The target was the ribosomal processing cysteine protease Prp from Entomoplasmatales.

Target sequence: MIKVKVKHESELIIQVEISGHAESGPYGQDLVCAAVSGITFGALNALDIHFSKDIDLEVLENKVIIKNKNLENQSLQTMLEMLKIQLSTIQSQYKQFIEIMEVY

Starting minibinder: SPAAELAREMLEMARELLEEVAKELPEESVSRFRARFARIVQQYENALAEEDPEEADRKARNVIADVIELMLALNFAMNRKRRQ

Modelled complex:
Amino acid sequence: MIKVKVKHESELIIQVEISGHAESGPYGQDLVCAAVSGITFGALNALDIHFSKDIDLEVLENKVIIKNKNLENQSLQTMLEMLKIQLSTIQSQYKQFIEIMEVY
Amino acid sequence: SPAAELAREMLEMARELLEEVAKELPEESVSRFRARFARIVQQYENALAEEDPEEADRKARNVIADVIELMLALNFAMNRKRRQ
Repeated sequence: MIKVKVKHESELIIQVEISGHAESGPYGQDLVCAAVSGITFGALNALDIHFSKDIDLEVLENKVIIKNKNLENQSLQTMLEMLKIQLSTIQSQYKQFIEIMEVY
Repeated sequence: SPAAELAREMLEMARELLEEVAKELPEESVSRFRARFARIVQQYENALAEEDPEEADRKARNVIADVIELMLALNFAMNRKRRQ
């Protein structure tokens, strides 16, 4: 099961955490994990290119943590929302593979 | 099997990328990537040793997914280093 945690403060995204592996998952977990990996690392590269001073990126073998350090950067909010939408898009078709939890 | 053949080819690509990354990253980071690569190689060997064709295919497909993620992580680490 892939787990996504999106933390908010005053309706702004302050943190995104993505974790999980294609272990003993349902048939097709390997394909969904590959898709999520592509989405995740694409976002990490874009965040590092455009917002490196406004974010902290922690990349571990089983977990990625994105922390927002500048809640006034609207472009950063848009990019974080795009990441959430891309993950939600995968989740909408593959609910048994991805759980998205939003914390306000 | 087709999945095992693809897994092998992708492992070779990952090995080459790891060697390029190793030239530019701190030894601490390289050591962790090498350990991760070695674990995936072991999973590949387990897939080759598996006698059940369906299980062998499942193991090979998991190797493919793990190699994809490793290569993405290697690429990210190298790109981030080069931007600094």

Every structure and outcome here comes from computational prediction, and nothing about binding was measured.

Trial 1 made two swaps in the binder's third helix, A73→M and R80→N, and ranked lower than the starting design, which remained the incumbent. Methionine lay against target F41, as alanine had. R80 had formed a salt bridge with target D48 and a hydrogen bond to the backbone of target L57, whereas the shorter, neutral asparagine only hydrogen-bonded to D48. That loss may have outweighed the polar contacts gained elsewhere.

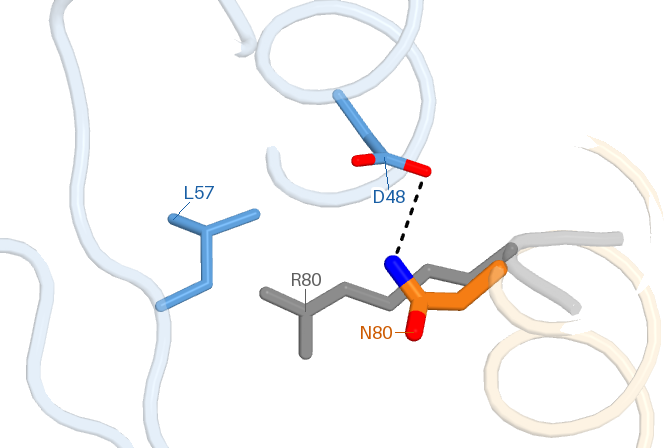
R80→N beside target D48 and L57, with the old side chain gray, the new one orange and the target's residues blue. In every panel, a dashed line is a polar contact in that particular model; the description keeps to bonds found in a majority of the models.

Trial 2 combined R36→S, in the second helix, with N79→D and R80→A. It ranked far lower, and the binder could not be placed reliably. The arginines had touched target E61 and D48, respectively, while N79 had grazed target N45. Removing positive charges and adding a negative one probably suited this acidic surface badly.

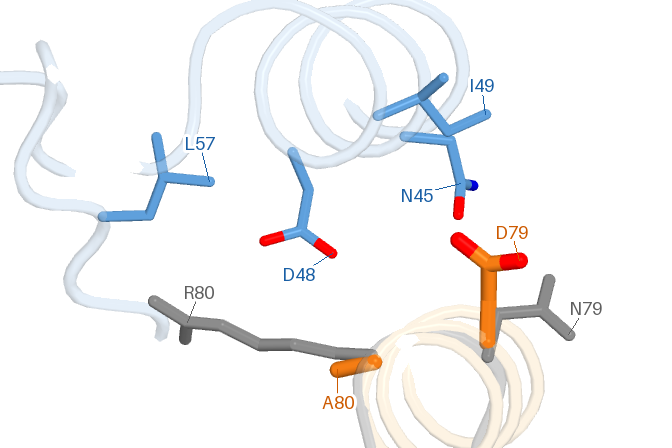
R80→A and N79→D, laid onto the earlier pose, near target N45, D48, I49 and L57.

In trial 3, F76→I, R80→H and R83→W gave a much poorer predicted binder, with no dependable placement. The ring of F76 had nestled among target F41, L44, N45, L57 and V59, and both arginines had paired with target D48. Isoleucine offers less nonpolar surface, and neither histidine nor tryptophan supplies a steady positive charge, so both packing and charge pairing may have suffered.

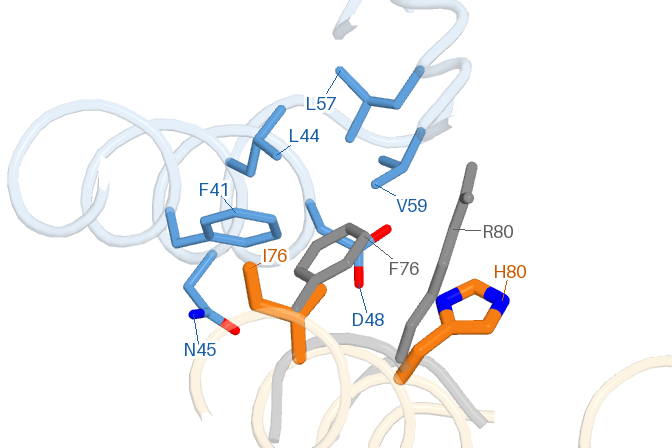
F76→I and R80→H, laid onto the earlier pose, near target F41, L44, D48 and L57.

Trial 4 tried R61→H, R80→K and R83→L, and fell far below the incumbent. These third-helix arginines had formed salt bridges at opposite ends of the site, R61 with target D30 and the others with target D48. Lysine preserved the charge at position 80, but in this combination no convincing complex emerged.

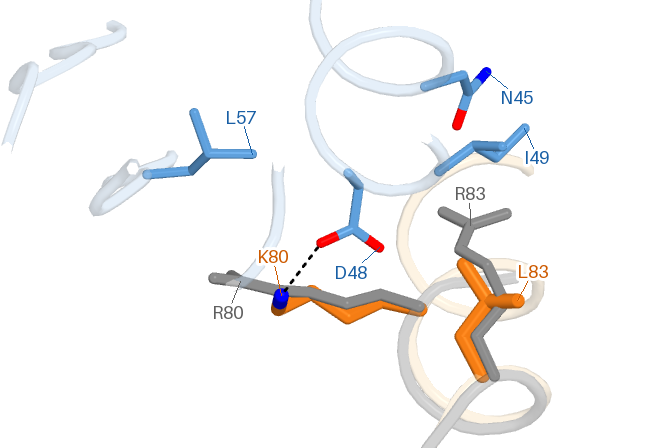
R83→L and R80→K beside target N45, D48, I49 and L57.

With R61→P and A65→L, trial 5 ranked lower. Leucine reached beyond target D30 to C33 and A34, and binder E69 gained a hydrogen bond to target S37. Proline, however, gave up the salt bridge and only brushed D30. That loss, or proline's tendency to disrupt a helix, could have cancelled any benefit of the added packing.

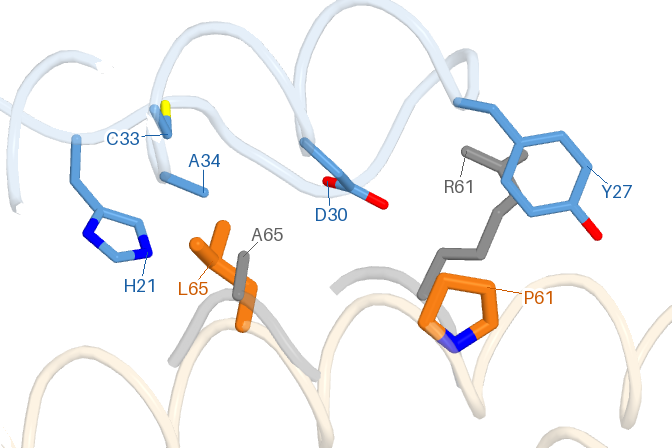
A65→L and R61→P near target D30, C33 and A34.

Trial 6 paired A73→V with R80→N and ranked far lower. Valine still touched target F41, and asparagine again traded the salt bridge and backbone bond for a hydrogen bond to target D48. Only position 73 distinguished this from the milder drop in trial 1. The contacts did not clearly explain the gap, though valine's branched side chain generally suits a helix less well than methionine.

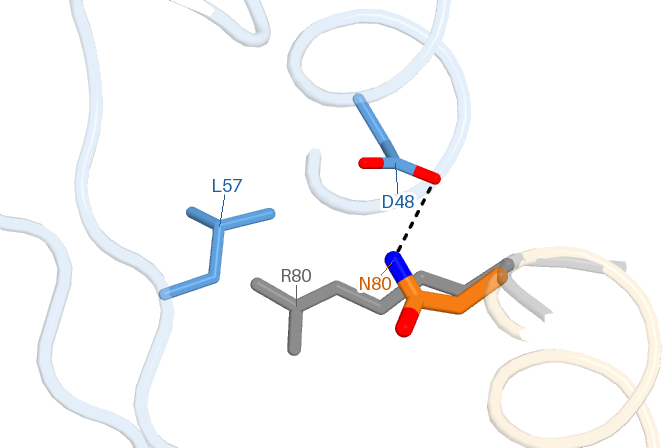
R80→N with target D48 and L57.

The swaps in trial 7 were A65→T, F76→L and R80→K, and the result was a far poorer predicted binder whose position was uncertain. A65 had rested against target D30, F76 in the patch around target F41, and R80 against target D48. Although leucine stays hydrophobic and lysine stays positive, these sites may also depend on shape, such as a flat ring or arginine's broad hydrogen-bonding tip.

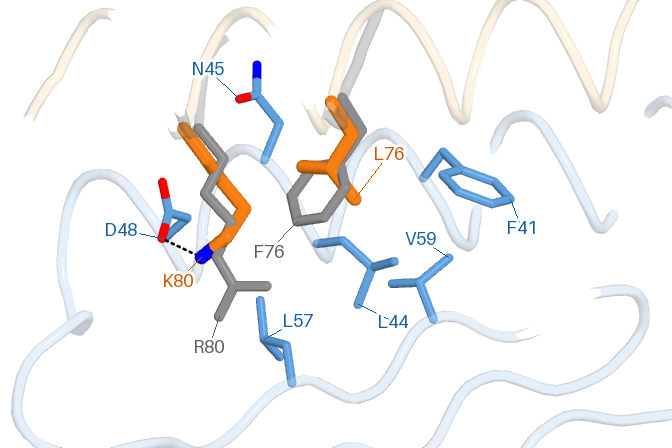
F76→L and R80→K among target F41, L44, D48 and L57.

Trial 8 introduced R58→N and R83→Y, and the ranking dropped sharply. Binder R58 had only skimmed target E23, and asparagine made no lasting contact. Tyrosine at 83 stayed against target I49 but lost the salt bridge to D48. That bridge seems the likelier cause, although both swaps removed a positive charge.

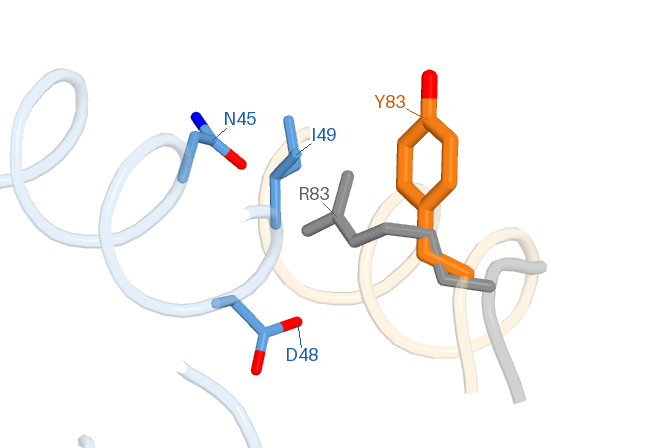
R83→Y beside target N45, D48 and I49.

Trial 9, carrying N75→T, F76→S and R80→Y, ranked far lower and yielded no trustworthy arrangement. Binder N75 had made no regular contact, so suspicion falls on the other swaps. Small, polar serine is ill suited to covering target F41, L44 and V59, and tyrosine cannot form a salt bridge with target D48.

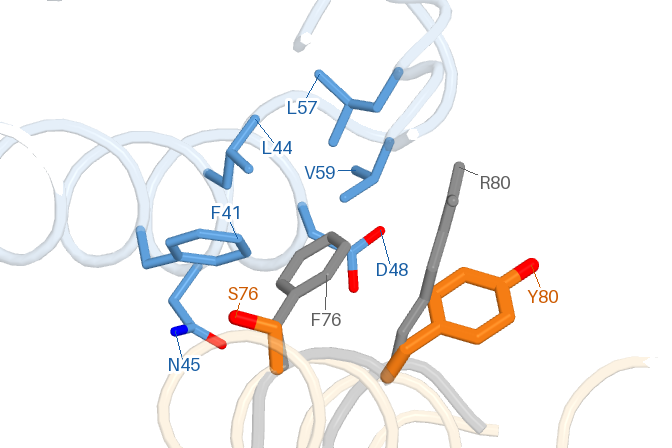
F76→S and R80→Y, laid onto the earlier pose, near target F41, L44, D48 and V59.

Trial 10 changed the middle of the third helix with E69→R, L72→K and A73→Q. Predicted binding was much poorer, and the binder's placement was unresolved. The original residues had together covered target S37 and F41. Putting charged or polar groups where leucine and alanine had met an aromatic ring plausibly spoiled that fit.

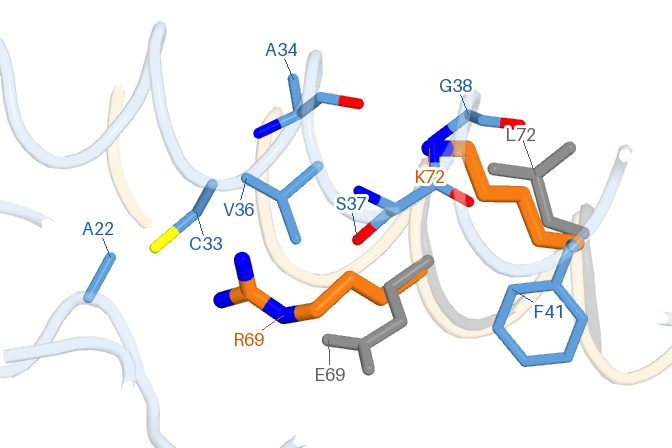
L72→K and E69→R, laid onto the earlier pose, near target A34, S37, G38 and F41.

In trial 11, E69→I and F76→A ranked far below the incumbent, again without a reliable complex. E69 had leaned on target S37, while F76 had spanned the patch from target F41 to V59. Alanine removes the whole ring and would probably leave that hydrophobic surface uncovered, though the swap was not tested alone.

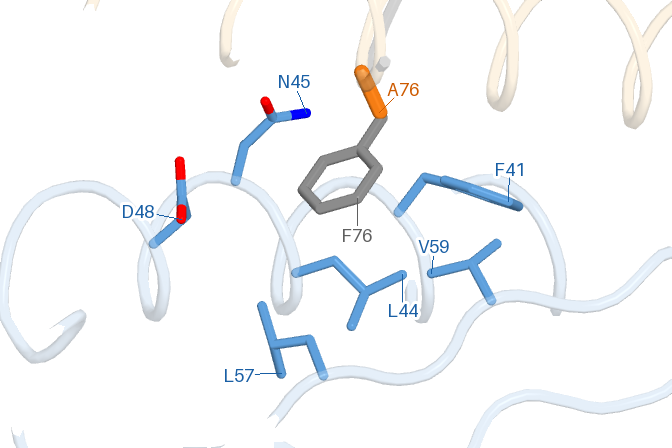
F76→A, laid onto the earlier pose, among target F41, L44, L57 and V59.

Trial 12 joined R36→E to F76→S and also ranked far lower. No clear binding mode was predicted. Glutamate put a negative charge where arginine had touched target E61, and serine withdrew the ring from the patch around target F41. Repulsion, lost packing or both could account for the result.

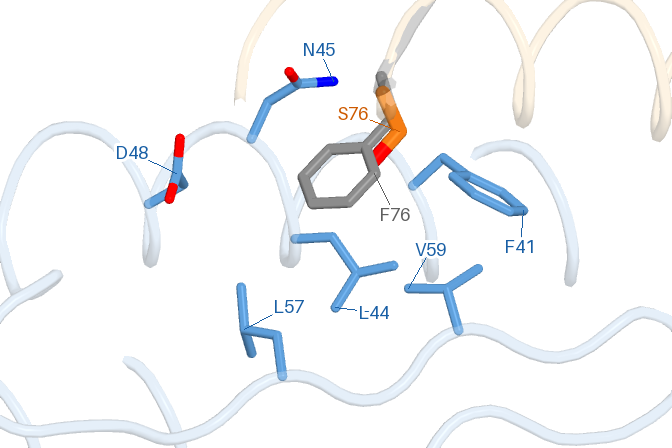
F76→S, laid onto the earlier pose, among target F41, L44, L57 and V59.

For trial 13, L72→I and A73→D produced a much poorer predicted binder that could not be positioned with confidence. Both original residues had touched target F41, and L72 had also met target S37. Burying aspartate's charge against a ring is likely to be costly, and isoleucine's different branching may have added strain.

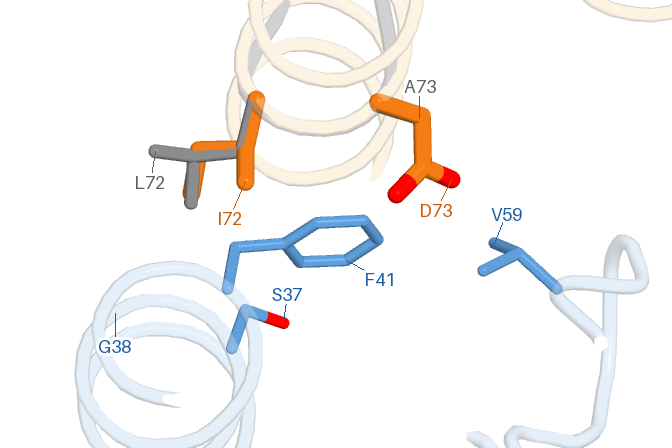
L72→I and A73→D, laid onto the earlier pose, near target S37, G38, F41 and V59.

Trial 14 made P2→E in the first helix and Q42→K in the second, and ranked about level with the incumbent. Neither position engaged the target consistently before or after, which fits the lack of change. The starting design stayed in place.

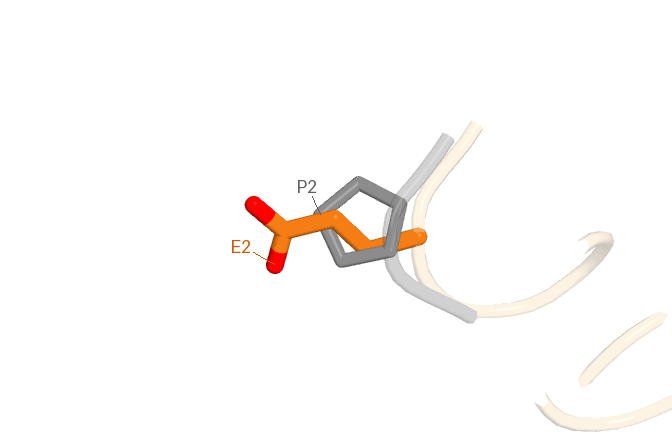
P2→E, with no target residue close enough to be drawn.

Trial 15 combined Q43→M, D66→Y and E69→R, and it ranked higher. Where D66 had made no stable contact, tyrosine lay against target H21 and hydrogen-bonded to the backbone of A22. Arginine at 69 kept the contact with target S37, added F41 and reached the backbone of E61 with a hydrogen bond. Position 43 stayed clear of the target, so the gain probably came from 66, 69 or both. E69→R had also appeared in trial 10, which suggests its companions were the trouble there. All three swaps entered the new incumbent.

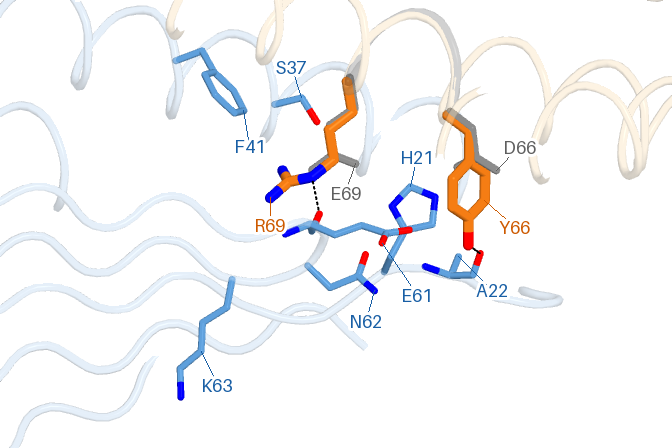
E69→R and D66→Y near target H21, A22, S37, F41 and E61.

In trial 16, R36→Q and N62→F made a better predicted binder. Glutamine touched target E61 as arginine had. Binder N62 had hydrogen-bonded to the backbone of target E23, whereas phenylalanine spread across the target loop from A22 to G25 and on to Q29 and D30. Binder M43 now met target E23, and binder D57 and R58 engaged target Y27, although binder R61 lost its salt bridge to D30. The ring's broad cover of the loop seems the likeliest source of the gain. Both swaps were carried forward.

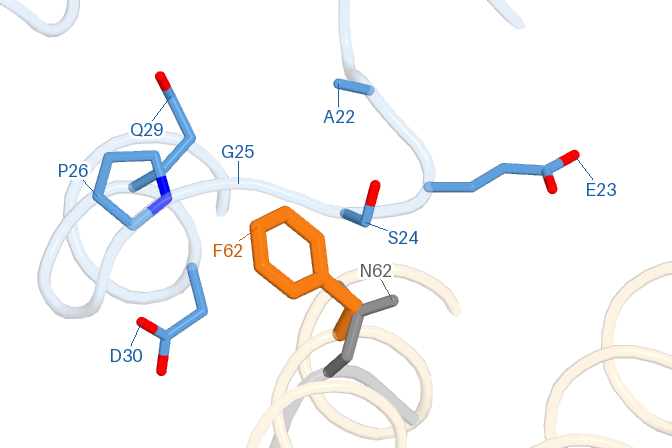
N62→F against target A22 through P26, Q29 and D30.

Trial 17 tested D57→L with A65→W and ranked far lower, leaving the incumbent unchanged. Leucine lost the hydrogen bond to target Y27. Tryptophan exchanged alanine's contact with target D30 for C33 and A34, with hydrogen bonds to the C33 backbone and S37. Binder R61 regained its salt bridge, but binder R58, F62 and Y66 each lost a contact with the target loop. The bulky ring may have crowded that region, or the bond to Y27 may have been steadying it.

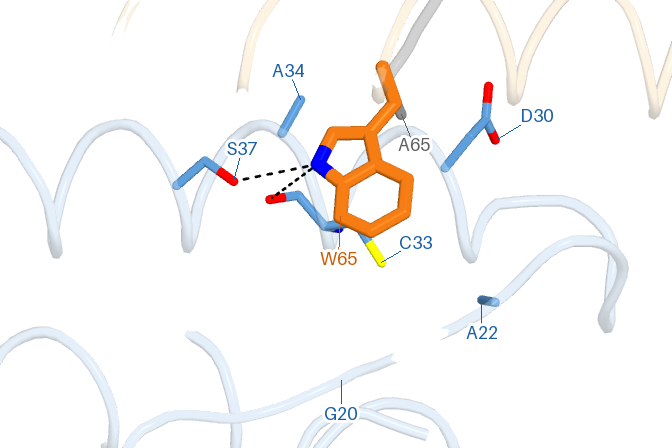
A65→W near target D30, C33, A34 and S37.

With Q42→K and Y66→N, trial 18 ranked higher and became the incumbent. Position 42 still made no persistent contact. Asparagine at 66 kept the hydrogen bond to the backbone of target A22 while giving up tyrosine's packing and its bond to the backbone of target H21. Binder R69 and R80 also lost packing against target F41 and D48, respectively. The contacts therefore did not explain the improvement; perhaps a smaller side chain fitted more easily beside binder F62.

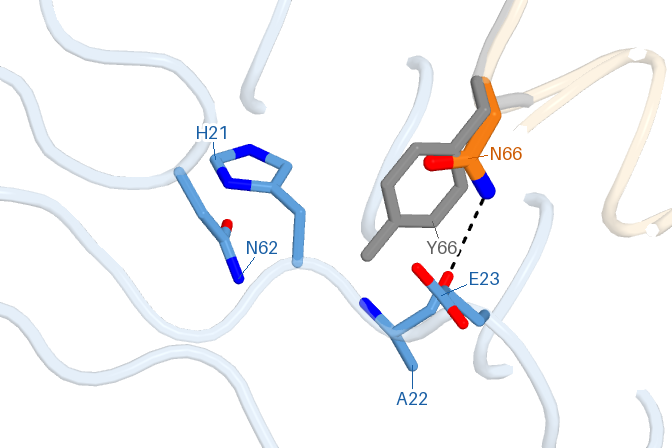
Y66→N beside target H21, A22, E23 and N62.

Trial 19 paired F62→W with R69→V, giving a far poorer predicted binder, and neither swap was kept. Tryptophan covered the same target residues as phenylalanine, adding C33 and a hydrogen bond to the G25 backbone. Valine scarcely reached target S37 and lost arginine's contact with H21 and its bond to the E61 backbone. Other contacts shifted in both directions. Losing arginine's reach is a plausible cause, but the larger ring may also have unsettled the fit.

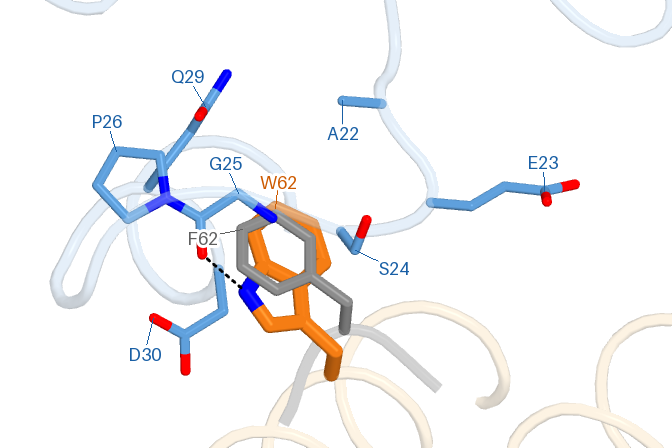
F62→W against target A22 through P26, Q29 and D30.

The best design overall came from trial 18 and ranked far higher than the start, with a confidently predicted interface. It carried R36→Q, Q42→K, Q43→M, N62→F, D66→N and E69→R.

Final sequence: SPAAELAREMLEMARELLEEVAKELPEESVSRFRAQFARIVKMYENALAEEDPEEADRKARFVIANVIRLMLALNFAMNRKRRQ

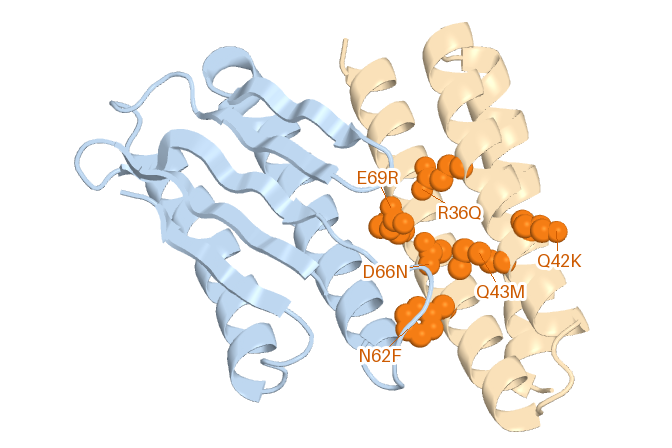
The whole final complex, with the target pale blue, the binder pale orange and the side chains that differ from the start as orange spheres.

Against this target, the predictions favor a binder whose third helix carries most of the interface, though every preference is inferred from swaps made in groups. At the center, they favor nonpolar L72 and small A73 against target F41, with aromatic F76 in the adjoining hydrophobic patch. Toward the helix's end, they favor arginines at 80 and 83, paired with target D48. Along the target loop from H21 to Y27, they favor phenylalanine at 62, a compact hydrogen-bonding asparagine at 66 and aspartate at 57 to meet Y27. Position 65 fared best as alanine, and 69 as an arginine long enough to reach the backbone of target E61, a residue also met by Q36 and R39 from the second helix.

The predictions argue against shrinking binder F76, replacing the arginines facing target D48, putting charged or polar residues at 72 and 73, and introducing proline at 61 or bulk at 65. Extra contacts from a larger side chain were no guarantee of better predicted binding when established ones were lost in the same design.